Editing a nanobody against a bacterial oxidoreductase

The target is a bacterial pyridine nucleotide-disulfide oxidoreductase, or possibly one domain of it: MIENIVPESALVNEKLKEELISFFHKLEEEIILKAVIDMEKEKGRELAGFLAVIATLNKKIHFEAYSEKERECVPELDATYLPVVGMYKDGKYAGVAFHGVPGGQEINSFVLAMYNLAGPGQEISCQTIKEIQKLKKTNIKICVSLSCHYCPKVVTACQRIAILNNEIEGEMLDASLYEELISKFKIERVPLMIINDQDVYAGSKTMEEIIEIIKNSEKNNETYTHCTK

The starting nanobody, numbered straight along its chain with no antibody scheme, is: DVQLQASGGGSVQAGGSLRLSCVASQNLLNFFSMGWYRQVPGSQRERVALIGIFNSSYAGSVEGRFTISRDNAKNSIYLQMNNLKPEDSAVYYCRAETERDYWGQGTQVTVSS

Predicted complex (target, then binder):
Amino acid sequence: MIENIVPESALVNEKLKEELISFFHKLEEEIILKAVIDMEKEKGRELAGFLAVIATLNKKIHFEAYSEKERECVPELDATYLPVVGMYKDGKYAGVAFHGVPGGQEINSFVLAMYNLAGPGQEISCQTIKEIQKLKKTNIKICVSLSCHYCPKVVTACQRIAILNNEIEGEMLDASLYEELISKFKIERVPLMIINDQDVYAGSKTMEEIIEIIKNSEKNNETYTHCTK
Amino acid sequence: DVQLQASGGGSVQAGGSLRLSCVASQNLLNFFSMGWYRQVPGSQRERVALIGIFNSSYAGSVEGRFTISRDNAKNSIYLQMNNLKPEDSAVYYCRAETERDYWGQGTQVTVSS
């Protein structure tokens, strides 16, 4: 583990710190933020400092930093796209990850993910919960821009689904950091969802629309048919 | 189900001020985002201001004149509109986003020269 990370972040001024402290009083359970970080890269140092600050704001928030060489200590996290942080509760990965530094508009996504995982959570209908719990194993990558006003809606919805169904993973990716991803999926606008590294859906989506997209992806990937694409 | 009650519209002379209010039937933390939109007849609704937990954003035409705010204890958001212009005349709608989008009924703002 990387130790003695200085808890400093340009993203967390004194006003935001006060608001976060007040917000984090709503946390009910302990959460571990586990990150894979290259401290020789600027974005790695930025994420390390940010998470170290966040962990100082409430005793229920714990931070563990791993070097790239230590990535096998956190096998749940996709270390292809560094830096990355994942959220863990009760020793288990919640299927919630952020690639890059969740600043700008994405601070809202980051904080809401913690509230949904380890706090009372945003209210959601029983019918929608039942639909979510029927969903089969799915990876969702959500490509964002930190200045995108509509991106947090999609990130938060996907990660709420992942929190409610351990077969679902919702990963935010700052599109500005990962040129290979942009080229592979021809990312032209955000938010953009990538389902199981195959199917691409651009634009803002409601949670209901996201659930329907996931259901349609399951039909295309049913194993007993042995169809490949 | 989410209900949004918008109020505070009215008629004012150019250069005047108005404060719009939107009261939600639920805790504001239940929403992914909230904001104000406006519509003139024959046009699409346009974004005026959005507010998240920690930040806000504005359409360029209102920046510096309008301020969005929230009061979690009252389940309310507000739009303080200063230095109003005739082109600000519209029906103003509040919006809250959860698993789907919800809209208030709208409140008319009329700015005369």

All structures here are computer models, and the binding effects are predicted from them, not measured.

Trial 1 combines F54Y and N55L in the binder's CDR2, and the predicted verdict is strongly destabilizing for binding. F54 normally sits among target L16, E19, L20, F23, I107 and V111, while N55 hydrogen-bonds to target N108 and the G104 backbone. The variant cannot be placed reliably. A hydroxyl in a mostly greasy pocket could be costly, and so could a leucine unable to make those bonds.

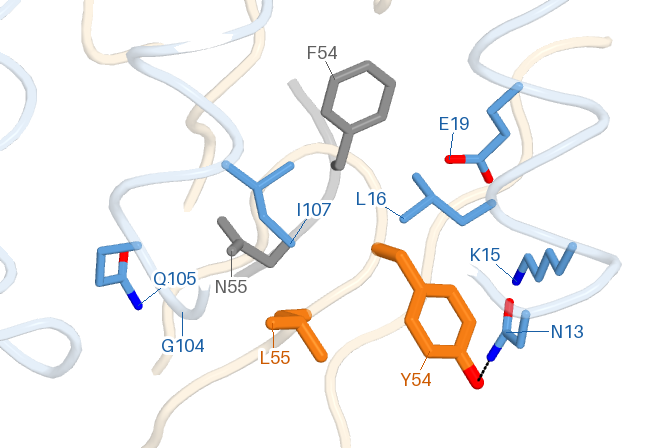
F54Y and N55L near target L16, E19, G104 and I107, with old side chains gray, new ones orange and target residues blue. These views use one predicted model apiece and draw its polar contacts as dashes; the text follows the consensus of the predictions, so the two can differ.

Trial 2 makes T98G in CDR3, and predicted affinity increases over the starting design. Neither residue contacts the target consistently, but the neighboring binder E99 shifts, trading side-chain contact with target M207 for contact with I124 and a hydrogen bond to the S125 backbone. Glycine's flexibility may let the loop seat E99 better. This variant becomes the current lead.

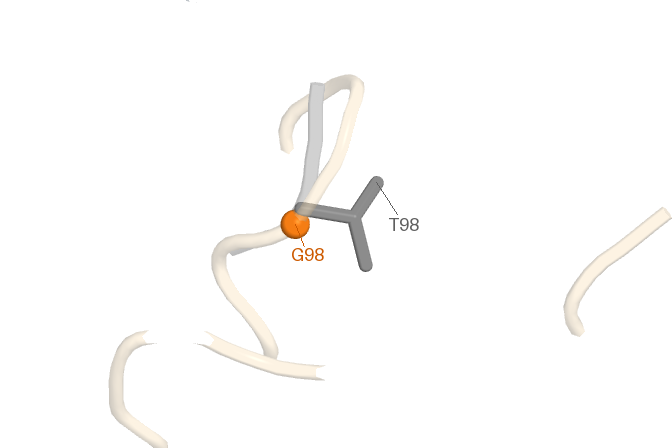
T98G, with no target residue close enough to be drawn.

Trial 3 evaluates L29M in CDR1 with I53A in CDR2, and the result is modelled as a much looser binder than the current lead. L29 rests against target F23, K26 and Y115, and I53 against F23 and L112. No dependable complex emerges after the edits. Alanine probably leaves a gap on this hydrophobic surface, though methionine may also fit poorly.

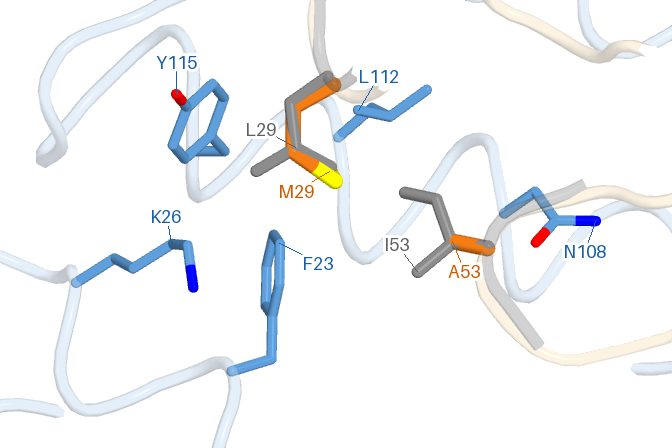
L29M and I53A beside target F23, K26, L112 and Y115.

Trial 4 introduces N30G in CDR1 and F54L, producing a large predicted loss in binding. N30 hydrogen-bonds to target E123, which glycine has no side chain to do, and leucine likely fills less of the F54 pocket than a ring does. The variant's position on the target is uncertain, so both explanations are inferences.

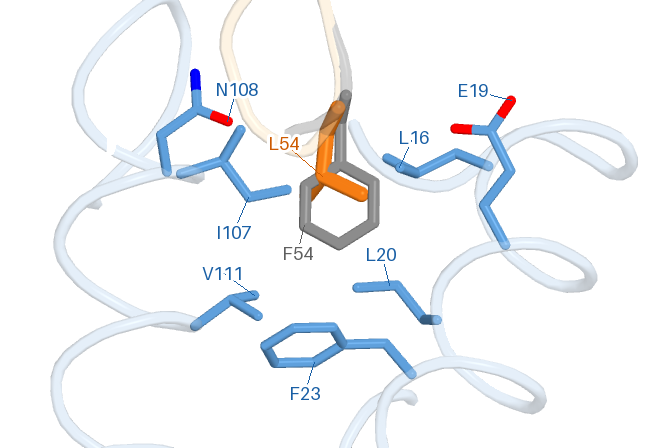
F54L among target L16, L20, F23, I107 and V111.

In trial 5, the variant with G52L in CDR2 and R100K in CDR3, predicted recognition improves over the current lead. G52 only grazes target N108, whereas leucine lies against N108 and P152. Binder F54 also gains contact with N108, and framework R47 touches and hydrogen-bonds to target Y150. K100 has less contact with target E208 than arginine did. Filling spare room at 52 is the plausible benefit, though it is not tested alone. Both edits carry forward.

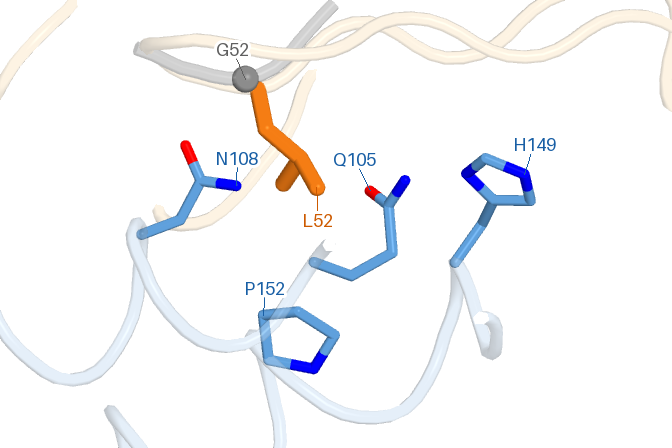
G52L beside target Q105, N108, H149 and P152.

Trial 6 brings together N30D, I53L and CDR3's E97D, and the set is predicted to stabilize binding. D30 keeps the hydrogen bond to the target E123 backbone but loses the one to its side chain. L53 covers target F23 and L112 as isoleucine did, and D97 preserves the salt bridge to target K153. Binder F54 gains contact with F23, while R47 loses its bond to Y150. These small shifts do not clearly explain the gain. All three edits join the current lead.

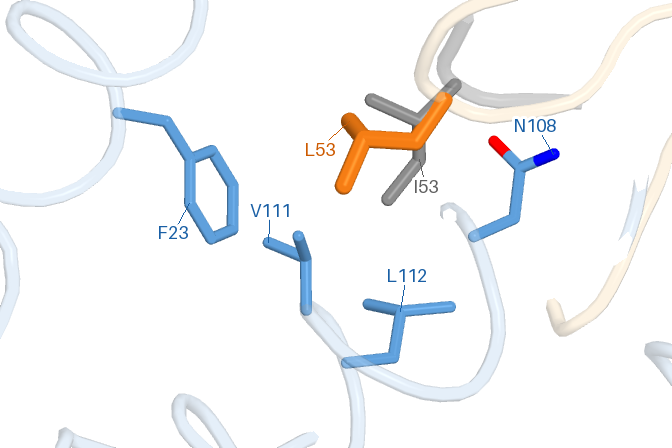
I53L beside target F23, N108, V111 and L112.

Trial 7 makes E99D and K100R, and computed affinity falls sharply. E99 lies along target I124, S125 and T128, hydrogen-bonds to the last two, and pairs backbone to backbone with E208. The shorter aspartate loses all of this and sits near the like charge of E208. R100 only brushes target T206. Since earlier leads carried arginine there, lost reach at 99 is the likelier cause.

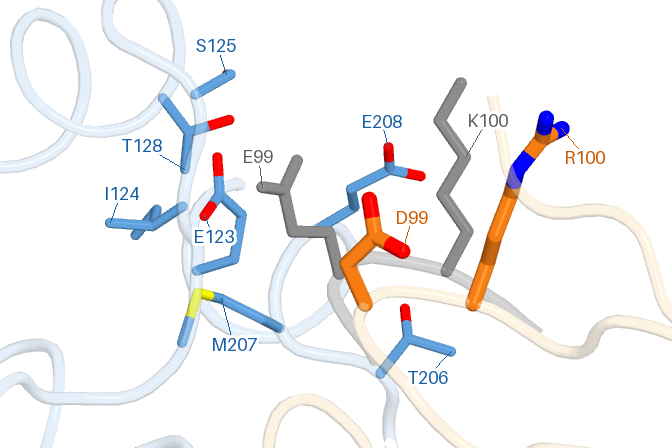
E99D and K100R near target I124, S125, T128, T206 and E208.

Trial 8 tests S57T in CDR2 with G98P, giving what is expected to be a far looser binder. T57 still touches target H149 but lacks serine's hydrogen bond to it. P98 skims target K153 where glycine skimmed M207, and binder F31 and F32 lose contacts with target Q122. Proline may stiffen a loop that benefits from freedom, but the lost H149 bond could matter too.

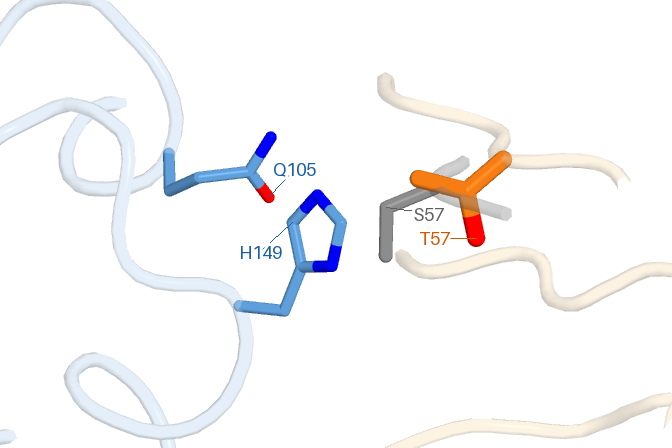
S57T beside target Q105 and H149.

Trial 9 puts D30S, F54H and D97L into the current lead and produces a steep drop in predicted binding. The model finds no trustworthy arrangement for this variant. Histidine brings polar atoms to the hydrophobic F54 pocket, leucine cannot form a salt bridge with target K153, and serine may not hold E123 as D30 does. Any of these could contribute.

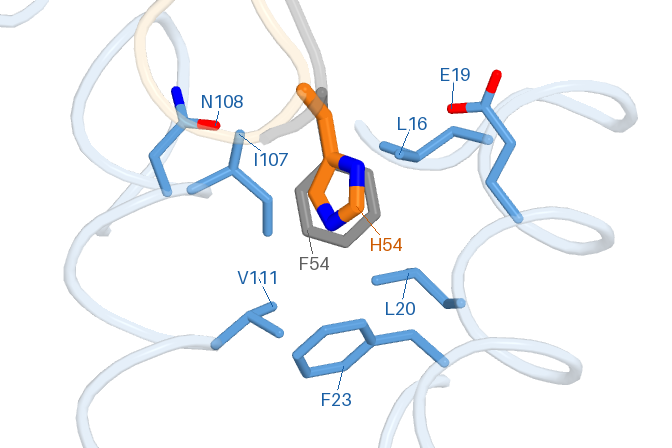
F54H among target L16, L20, F23, I107 and V111, with the variant laid onto the earlier design's pose.

In trial 10, the D30N and L53N variant, modelled recognition is much poorer than in the current lead. N30 regains its hydrogen bond to the target E123 side chain. N53 keeps the backbone bond to target N108 but gives up F23 and L112, and binder F54 slips off I107. Earlier leads accommodated N30, so suspicion falls on putting a polar amide against a hydrophobic patch.

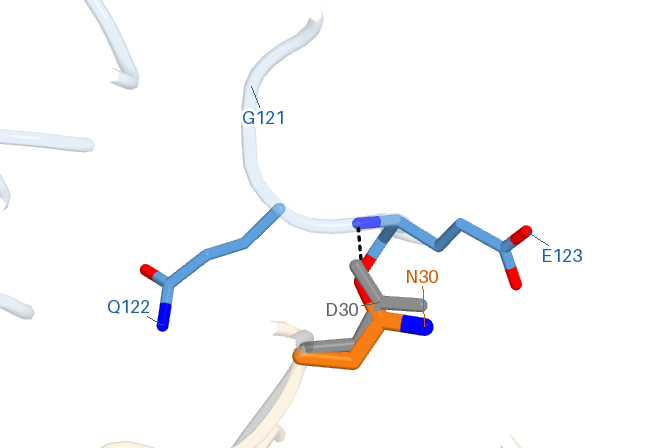
D30N beside target G121, Q122 and E123.

Trial 11 is F32N alone, in CDR1, and the predicted verdict is roughly neutral. The phenylalanine spans target Q122, K153, T156, A157 and M207. Asparagine touches T156 and hydrogen-bonds to Q122, while binder D97 loses its salt bridge to K153. The new bond may compensate in part, but the contacts do not really explain why so much can go at so little cost. The lead keeps F32.

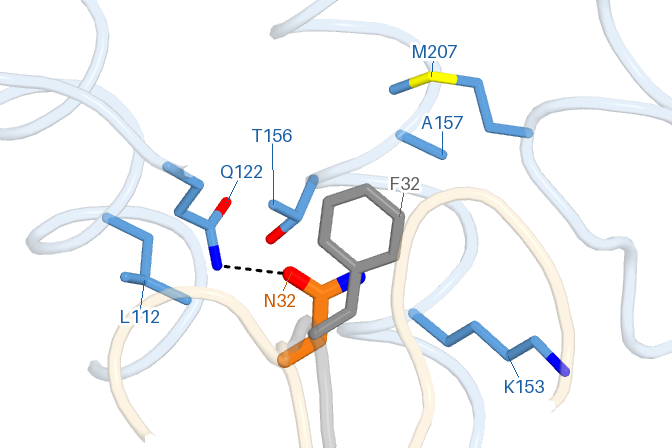
F32N among target Q122, K153, T156, A157 and M207.

Trial 12 combines S33R in CDR1, S57Y and D101F in CDR3, and predicted affinity decreases greatly. R33 reaches target Y150, where serine only grazed K153. Y57 stays against target H149 without the hydrogen bond, and F101 loses aspartate's contact with target T206. Binder F31 and F32 also lose contacts with Q122. The added bulk may push the nanobody out of position, though no single edit can be blamed.

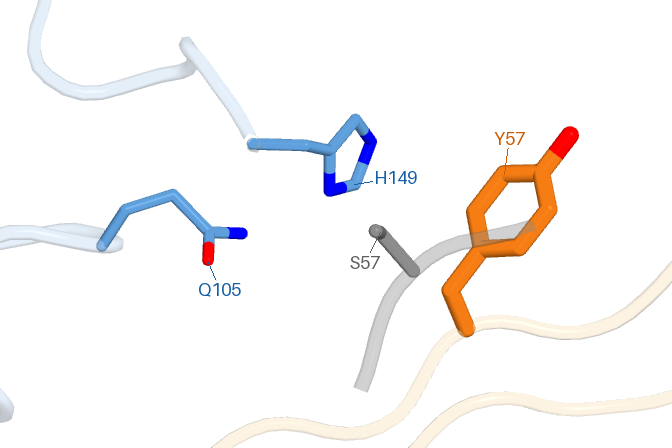
S57Y beside target Q105 and H149.

Trial 13 evaluates D97E with D101R, and the variant is computed to bind about as tightly as the current lead. E97 maintains the salt bridge to target K153, and R101 touches target T206 as aspartate did. This suggests that either acid serves at 97 and that charge matters little at 101. Neither edit is kept.

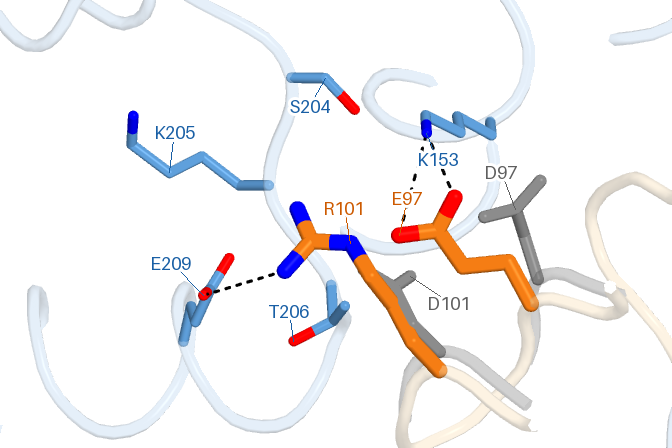
D97E and D101R near target K153, K205, T206 and E209.

Trial 14 introduces L53F, F54M and D97L, which produce a heavy loss in expected binding. No reliable binding geometry is found. Phenylalanine may crowd the space L53 occupies by target F23 and L112, methionine lacks the flat ring of F54, and leucine removes the charge facing target K153. Their effects cannot be separated.

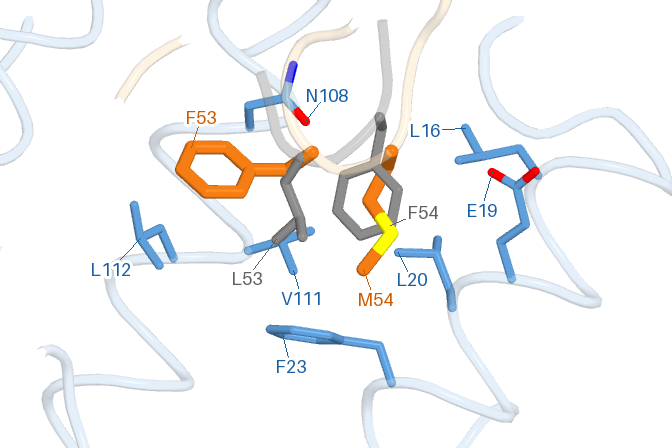
F54M and L53F near target L16, L20, F23, V111 and L112.

In trial 15, the variant with F54M, S56E and D97Q, predicted recognition is far poorer. M54 contacts target L20, I107, N108 and V111 but no longer reaches L16, E19 or F23. Q97 touches target K153 without a salt bridge, and CDR2 position 56 has no stable contact before or after. Binder E99 also loses its backbone bond to target E208. An underfilled pocket is a plausible cause, consistent with the other F54 replacements.

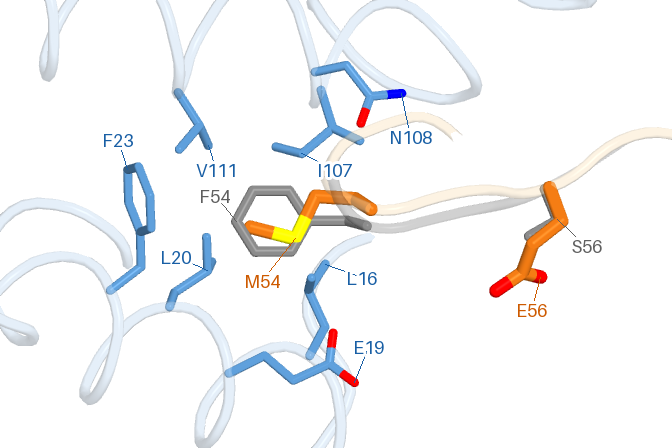
F54M and S56E, with target L16, E19, L20, F23, I107 and V111.

Trial 16 is E99G alone, and it is predicted to be strongly destabilizing for binding. Glycine loses the contacts with target I124, S125 and T128 and the backbone bond to E208, leaving only a faint touch on T206. Binder F31 and F32 lose contacts too. Together with the aspartate variant, this suggests that glutamate's long reach anchors CDR3 and helps position the rest.

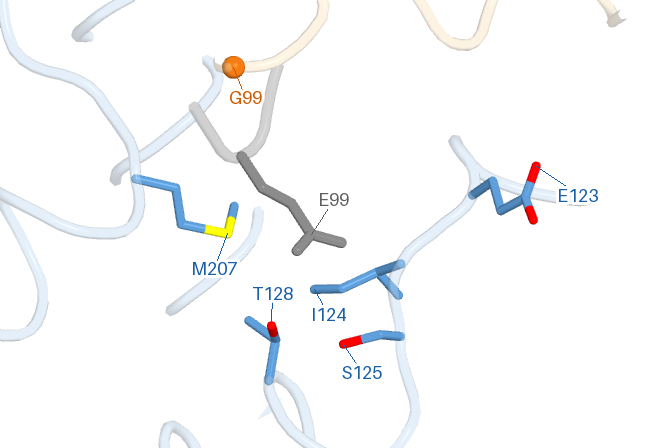
E99G near target E123, I124, S125, T128 and M207.

The best design overall is the one from trial 6, carrying N30D, G52L, I53L, E97D, T98G and R100K. It is predicted to bind far better than the start, with a confidently modelled interface.

Its sequence is: DVQLQASGGGSVQAGGSLRLSCVASQNLLDFFSMGWYRQVPGSQRERVALILLFNSSYAGSVEGRFTISRDNAKNSIYLQMNNLKPEDSAVYYCRADGEKDYWGQGTQVTVSS

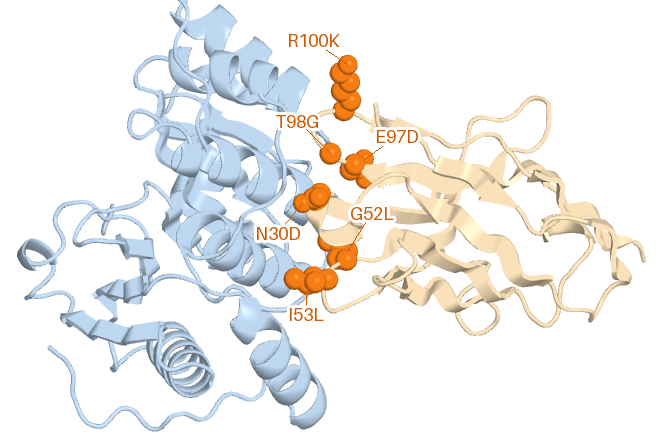
The final complex, with the target pale blue, the binder pale orange and side chains that differ from the start as orange spheres.

Against this target, the predictions favor hydrophobic side chains on the helical surface around target L16, L20, F23, I107, V111 and L112. That means phenylalanine at binder 54, leucine or isoleucine at 53, and probably leucine at 29 and 52. Every variant replacing F54 fares badly, although each carries other edits too. In CDR3 they favor glutamate at 99, reaching target S125 and T128, with flexible glycine at 98 and an acid at 97 facing target K153. Binder N55 and S57 supply hydrogen bonds to target N108 and H149 that look worth keeping, while positions 32 and 101 appear more forgiving.

The predictions argue against shortening E99, placing small or polar residues at 53, and putting polar or nonaromatic ones at 54. More tentatively, they also disfavor proline at 98 and larger side chains at 57.